Mutating a nanobody against a bacterial DUF433 protein

The target was a DUF433 domain-containing protein from bacteria, possibly one domain of a longer chain. The binder was a 122-residue nanobody, numbered here sequentially along the chain rather than by an antibody scheme.

Target sequence: MERKKSMGIHELVTIDPEILSGQPVFSGTRVPIDSLFDHLEAGVSLDDYLDDFPSVTRNQAVALLEAANRLLSSKHIERLYEAVTG

Starting nanobody: QVQLQESGGGLVQAGDSLRLSCTTSGSSISDFAMGWFRQAPGEEREFGASINYDGSTRYADSVKGRFTISRDNAKNTVYLQMNSLKAEDTAVYYCAAGPYLSARLTSAVRYWGQGTQVTVSS

Co-folded model of the target and the binder:
Amino acid sequence: MERKKSMGIHELVTIDPEILSGQPVFSGTRVPIDSLFDHLEAGVSLDDYLDDFPSVTRNQAVALLEAANRLLSSKHIERLYEAVTG
Amino acid sequence: QVQLQESGGGLVQAGDSLRLSCTTSGSSISDFAMGWFRQAPGEEREFGASINYDGSTRYADSVKGRFTISRDNAKNTVYLQMNSLKAEDTAVYYCAAGPYLSARLTSAVRYWGQGTQVTVSS
């Protein structure tokens, strides 16, 4: 398996007021990025997710997971978690 | 906010056809995927069919080839044409809307209709 270079944020996520009222989507698609997390949380495999949402590439899905990992795996995790769970 | 209203349910015989309608009202739903889920007594609500903003469609295996979803954005209406109905299709049919709809989960559904009963007797 060959690891690809990280995508820039604009290659990964688009926020456009004309697309789902500015909800973040995978770039080049109208698929919200939270759909990936929703499916994985429900036990749907990445392969099955990509079959259901074919406009999303594996590279985009993996890159989003890598970005989430980098943001959350930090010494600030306790503050971040409290901020989003309140 | 957005409201979804189903119509067209009823009692039919196996092999009959029936057409459901779902009319939307309220703000900006034209960007949303629209679809139909169904729930038989004692069962969980299950995916039936969806139609995305771009017109692409998806169907549960149990209805593929018999049901056809379509949408008329000028009338703010989505339709489910149900042909060759079977007793197993008996359920309350719910119109659904959200940024996406999934064959595997309901968590992305933002708006549900009230439901319309379809009963197929043999």

The site had a loop region, including target I19, L20 and G28 to P32, and an acidic, largely helical region, including target S35, D38, H39, V44, D48, D51 and D52, followed by F53. At the start, binder D31, Y53 and P99 met the loops, while R58, Y100, S102, R104 and L105 met the helical region.

All structures and binding outcomes here were computed, and none was measured. At each step a script mutated the best design so far, the incumbent, and the variant was compared with it.

Step 1. The predicted effect of Y53F+D54W+R58K+R104H on affinity was beneficial. In CDR2, binder D54 had made no lasting contact, whereas W54 lay against target G28, T29 and R30, and binder F53 kept the tyrosine's packing on R30. K58 and H104 gave up the arginines' salt bridges but still touched target D52, with H104 hydrogen bonding to it and staying against V44 and D48. The new tryptophan surface was a plausible source of the gain, though no mutation was isolated. All four were carried forward.

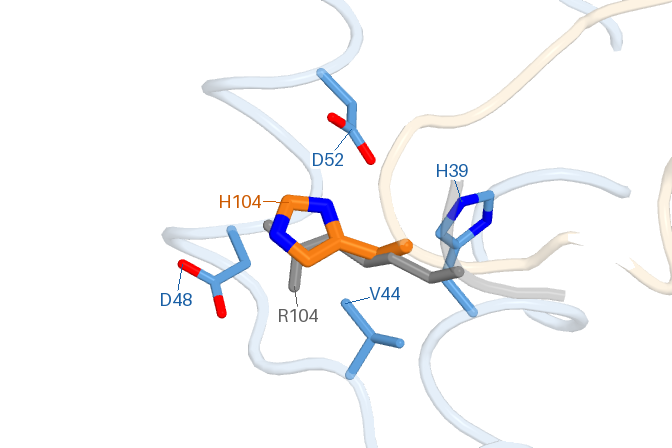
R104H near target H39, V44, D48 and D52, with the old side chain in gray, the new one in orange and target residues in blue. Only one of the repeated predictions is pictured each time, with dashes for its possible hydrogen bonds; the description keeps to bonds found in a majority of the models.

Step 2. N52D+W54N+Y100G was expected to lower affinity. Binder N54 lost the tryptophan's hold on the loop. Y100, in CDR3, had sat among target P32, S35, H39 and F53 and hydrogen bonded to D38, while glycine only grazed target F53. The pose moved, and binder D31 and F32 left target L20. Removing two large aromatics probably explained the loss; the new aspartate's share could not be separated.

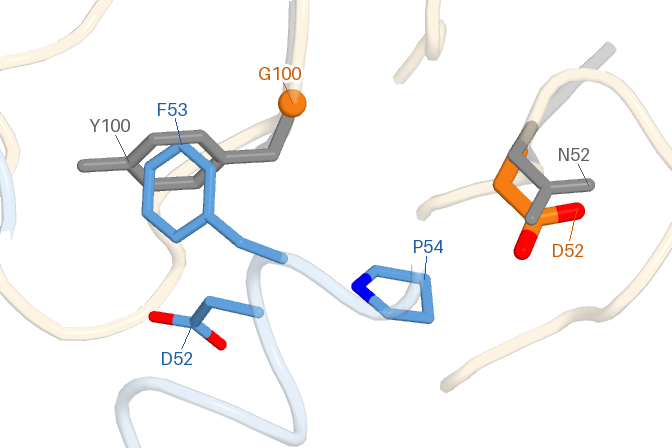
Y100G and N52D near target D52, F53 and P54, with the old binder laid onto the new pose.

Step 3. The binder bearing Y100F fell far short of the incumbent in predicted binding, and could not be placed reliably on the target. Only a hydroxyl had been removed, which suggested that the tyrosine's hydrogen bond to target D38 helped anchor CDR3.

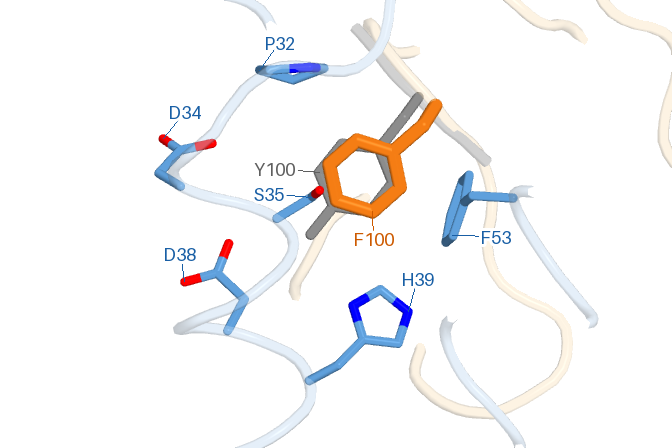
Y100F near target P32, S35, D38, H39 and F53.

Step 4. For S28T+D31E+F53L, the computed verdict was strongly detrimental, and no dependable pose emerged. Binder S28 had been outside the interface, but D31, in CDR1, had hydrogen bonded to the backbone of target L20 and formed a salt bridge with R30. Glutamate may have been too long for that arrangement, and leucine lacked the ring that binder F53 had laid on R30.

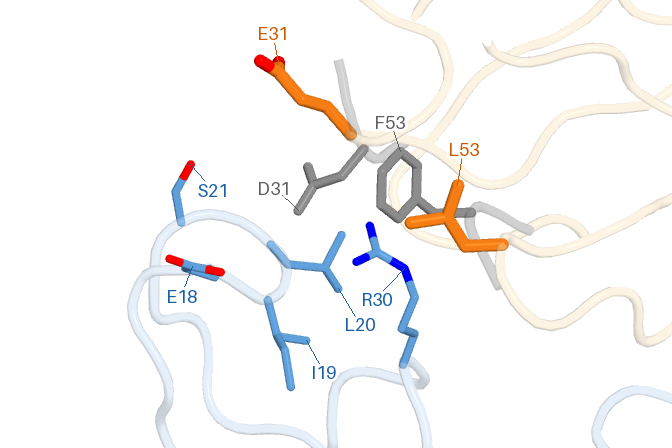
D31E and F53L near target I19, L20 and R30.

Step 5. When F53E+Y100H+S102N+A103Y was introduced, predicted binding was greatly weakened. The pose was too uncertain to read new contacts. The mutations replaced the binder's ring on target R30, its tyrosine at D38, and the small S102, which had hydrogen bonded to target H39 and D52. Any of these could have mattered.

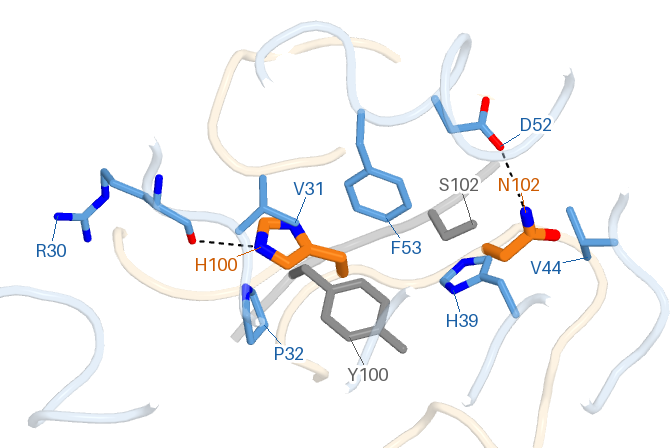
Y100H and S102N near target P32, H39, D52 and F53.

Step 6. Applied to the incumbent, Y100R+S102L+A103G+L105N strongly disfavored modeled binding, leaving no settled placement. Arginine could in principle have paired with target D38, but it replaced a snugly packed ring. Leucine could not make binder S102's side-chain hydrogen bonds, and asparagine put a polar group where L105 had rested on target D38 and H39.

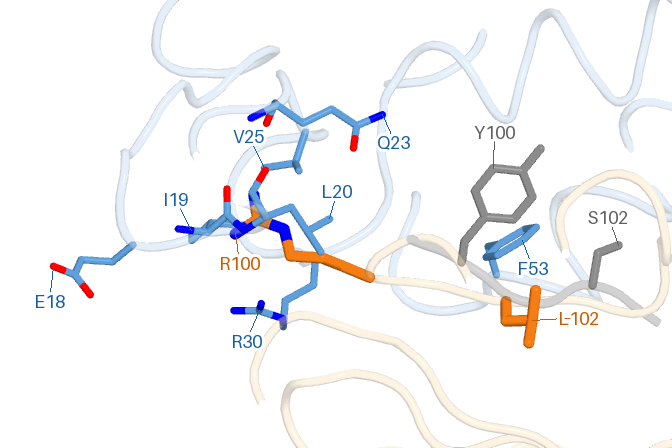
Y100R and S102L, with the variant laid onto the earlier pose and target L20, R30 and F53 drawn.

Step 7. The expected effect of P99T+S102L+L105V on affinity was very detrimental, and the binder's position was unresolved. Here CDR3 kept its tyrosine but lost the proline against target L20, the serine hydroxyl and some of the reach of L105. The tyrosine alone was apparently not enough.

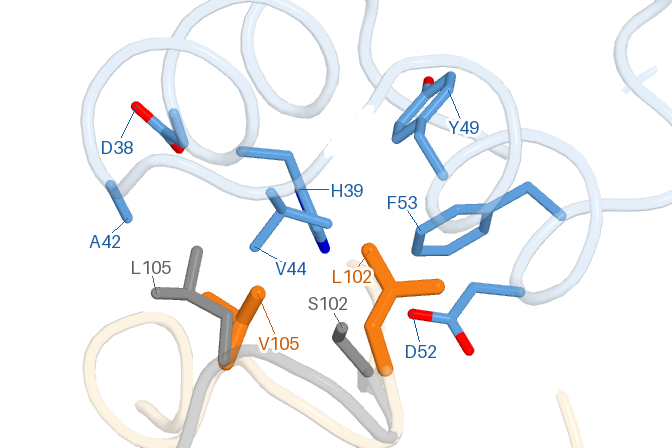
S102L and L105V near target D38, H39 and D52, with the variant laid onto the earlier pose.

Step 8. F32M+P99S+S102W+L105N was expected to reduce affinity. Binder M32 only brushed target L20, where phenylalanine had packed, although S99 still reached it. W102 traded the serine's hydrogen bonds for contact with target D38, H39 and A42, and N105 fell away from the surface. The pose shifted and binder W54 left target G28 and T29, so the added bulk may have been accommodated at the expense of the loop contacts.

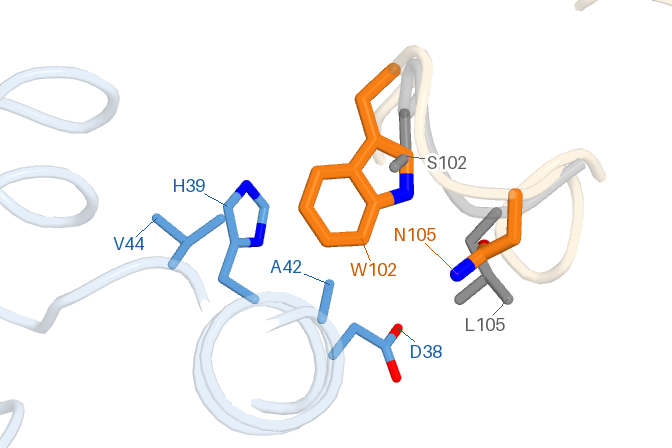
S102W and L105N near target D38, H39 and A42, with the old binder laid onto the new pose.

Step 9. The binder bearing D31Y was predicted to bind far more weakly than the incumbent and had no trustworthy pose. This single mutation pointed to the value of a short, negative side chain between target L20 and R30. Tyrosine was much larger and could not form the salt bridge.

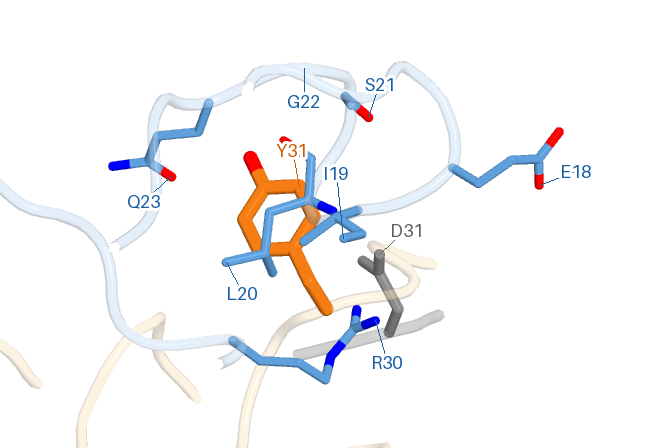
D31Y near target L20, S21 and R30, with the variant laid onto the earlier pose.

Step 10. For F53L alone, the computed verdict was strongly detrimental, with no reliable complex. Binder F53 had packed on target R30, and a flat ring can lie along an arginine in a way that branched leucine cannot. This mutation could by itself have accounted for step 4, leaving the cost of D31E unknown.

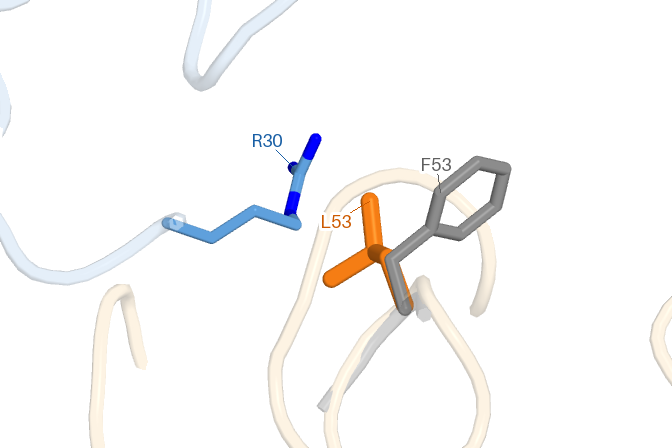
F53L beside target R30.

Step 11. When D31Q+F32V+L101V+L105I was introduced, predicted binding was weakened. Neutral binder Q31 lost the aspartate's salt bridge and hydrogen bonds, and V32 no longer reached target L20. V101 gave up a marginal contact, while I105 kept leucine's packing on target D38 and H39. The loosened CDR1 was the likeliest cause, though binder S102 also lost its bond to target D52.

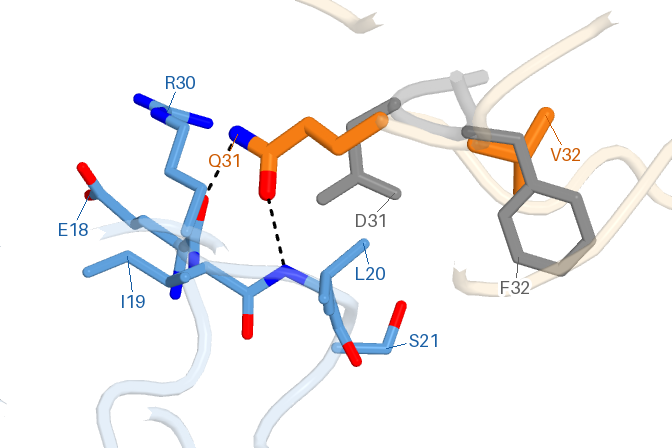
D31Q and F32V near target E18, L20 and R30.

Step 12. Applied alone to the incumbent, N52D strongly favored modeled binding. Binder residue 52, in CDR2, only skimmed target R30 both before and after. Nearby, binder W54 exchanged target G28 for I19, and K58 gained a salt bridge with target D51. A negative charge near R30 may have helped, or CDR2 may have settled differently, but the contacts did not explain so large a gain. The variant became the incumbent, and the loss in step 2 now looked more attributable to the missing aromatics.

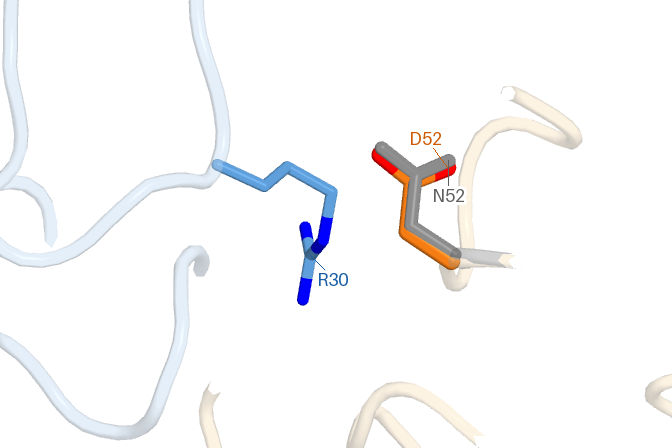
N52D beside target R30.

Step 13. The predicted effect of F53L+W54E+L101W+A103R on affinity was severely detrimental, and the binding position was uncertain. Both CDR2 rings on target R30 were gone, along with the tryptophan's contact with I19 and T29. Since F53L had been costly alone, little could be inferred about the two CDR3 mutations.

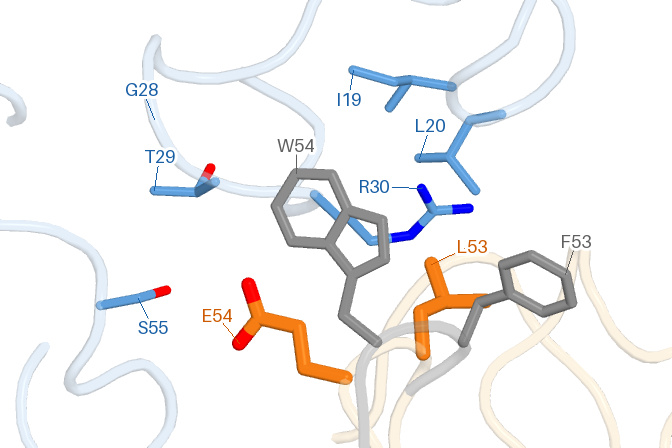
W54E and F53L near target I19, T29 and R30.

Step 14. D31E+F53L+H104R was expected to lower affinity sharply. Binder E31 kept only a faint touch on target L20, L53 moved from R30 to L20, and F32 lost its packing there. R104 regained salt bridges with target D48 and D52, but these apparently could not offset the weakened hold on R30.

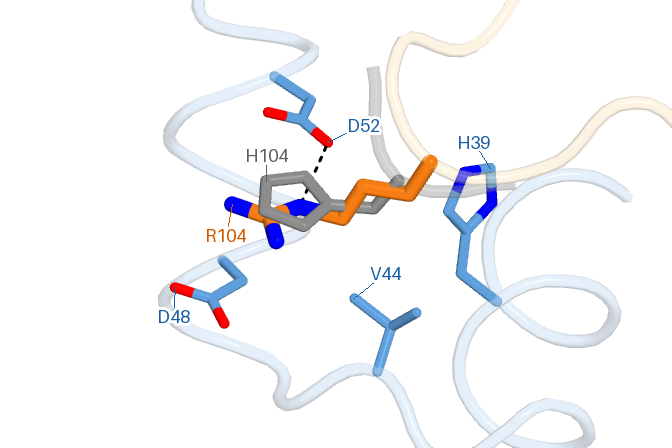
H104R near target H39, V44, D48 and D52.

Step 15. The binder bearing F53N underperformed the incumbent in predicted binding. Asparagine still packed on target R30 and added a hydrogen bond to it. Its small, planar amide seemed a partial substitute for the ring, and the new bond did not make up the difference.

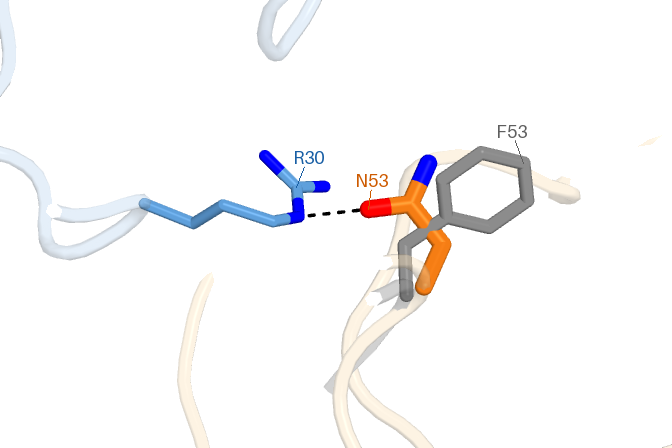
F53N beside target R30.

Step 16. For D31T+Y100A+S102F, the computed verdict was heavily detrimental, with no credible pose. The binder lost its salt bridge from D31 to target R30, the tyrosine bonded to D38, and the serine bonded to H39 and D52. Polar anchors in both regions of the site were thus removed together.

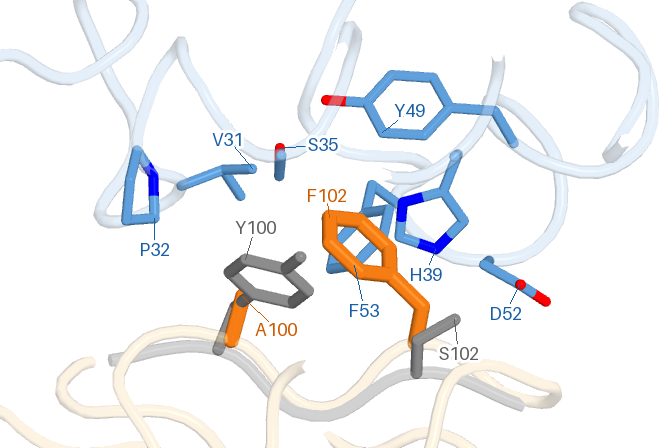
Y100A and S102F near target P32, H39, D52 and F53, with the variant laid onto the earlier pose.

Step 17. When S56N+A103R+T106V was introduced, predicted binding was improved. Binder A103 had scarcely reached target D52, whereas R103 formed salt bridges with target D51 and D52 and hydrogen bonded to the D51 backbone. Binder K58 moved from target D51 to D52, H104 kept its packing but lost its hydrogen bonding there, and W54 regained target G28. Positions 56 and 106 made no lasting contact before or after, so arginine on the acidic patch was the probable contributor, though it was not tested alone. All three mutations were carried forward.

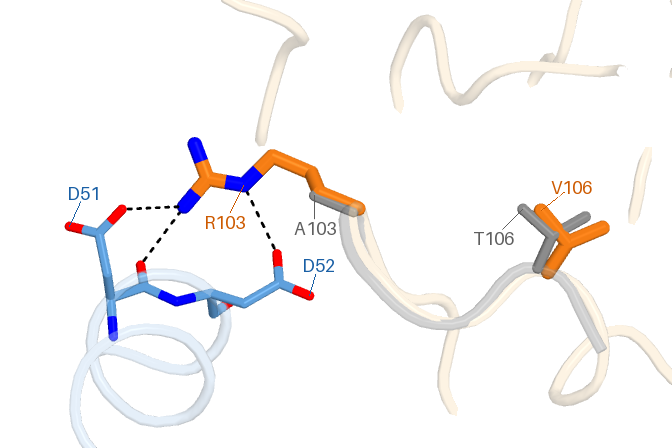
A103R and T106V, with target D51 and D52 drawn.

Step 18. Applied to the incumbent, Y100L strongly disfavored modeled binding. Leucine still packed on target P32, S35 and F53, but lost H39 and the hydrogen bond to D38. Together with Y100F, this suggested that hydrophobic filling was insufficient and that the site favored a ring tipped with a hydroxyl.

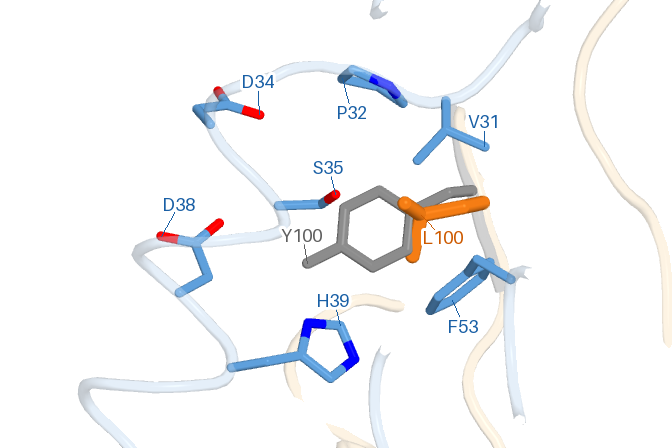
Y100L near target P32, S35, D38, H39 and F53.

Step 19. The expected effect of W54D+P99L+H104R+L105V on affinity was strongly detrimental. Binder D54 made a salt bridge with target R30 but gave up the tryptophan's broad packing. L99 moved from target L20 to Q23, and binder D31 also lost L20. V105 kept leucine's contacts, and R104 formed salt bridges with target D48 and D52. As in step 14, added charge pairs did not appear to compensate for a disrupted loop interface.

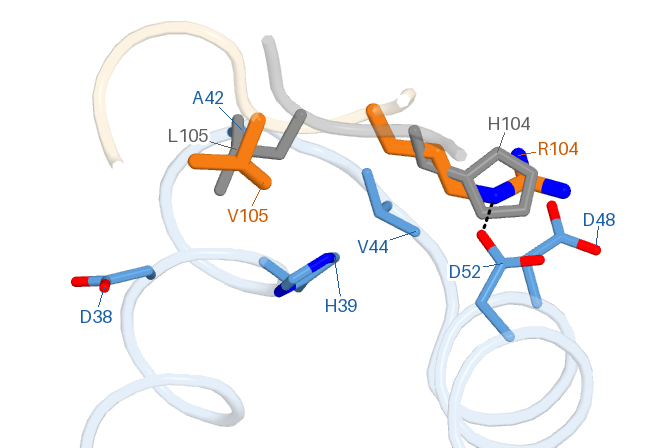
H104R and L105V near target D38, H39, D48 and D52.

The best design overall came from step 17 and carried N52D+Y53F+D54W+S56N+R58K+A103R+R104H+T106V. It was predicted to bind far better than the starting nanobody, and its interface was modeled with confidence.

Final nanobody: QVQLQESGGGLVQAGDSLRLSCTTSGSSISDFAMGWFRQAPGEEREFGASIDFWGNTKYADSVKGRFTISRDNAKNTVYLQMNSLKAEDTAVYYCAAGPYLSRHLVSAVRYWGQGTQVTVSS

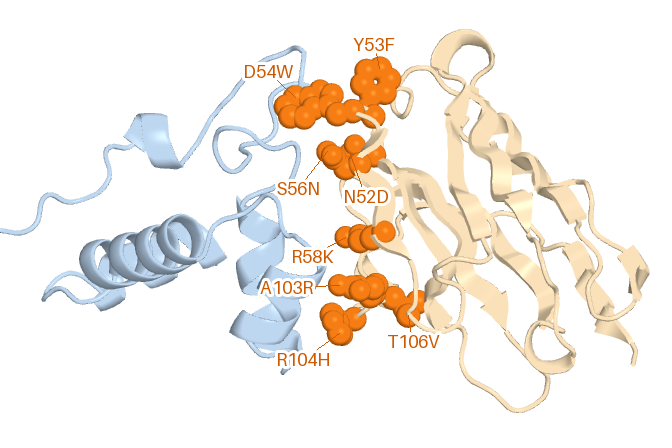
The whole final complex, with the target in pale blue, the binder in pale orange and side chains that differ from the start as orange spheres.

At the target's loops, the predictions favored enclosing R30 and L20. That meant a short acidic side chain at binder 31, aromatic rings at 53 and 54, and F32 and P99 against target L20. Aspartate at binder 52 gave a large predicted gain on its own, despite little direct contact.

In the helical region, they favored tyrosine at binder 100, packed between target P32, S35, H39 and F53 and bonded to D38, with a small hydrogen-bonding serine at 102 and an aliphatic residue at 105. The acidic patch of target D48, D51 and D52 was best met by binder K58, R103 and H104, although these were only tested in combinations.

The predictions argued against removing the hydroxyl or ring of binder Y100, putting leucine or asparagine at 53, or placing a bulky neutral residue at 31. With less certainty, since other mutations came along, they also disfavored enlarging binder S102 and trading the packing of W54 for a salt bridge.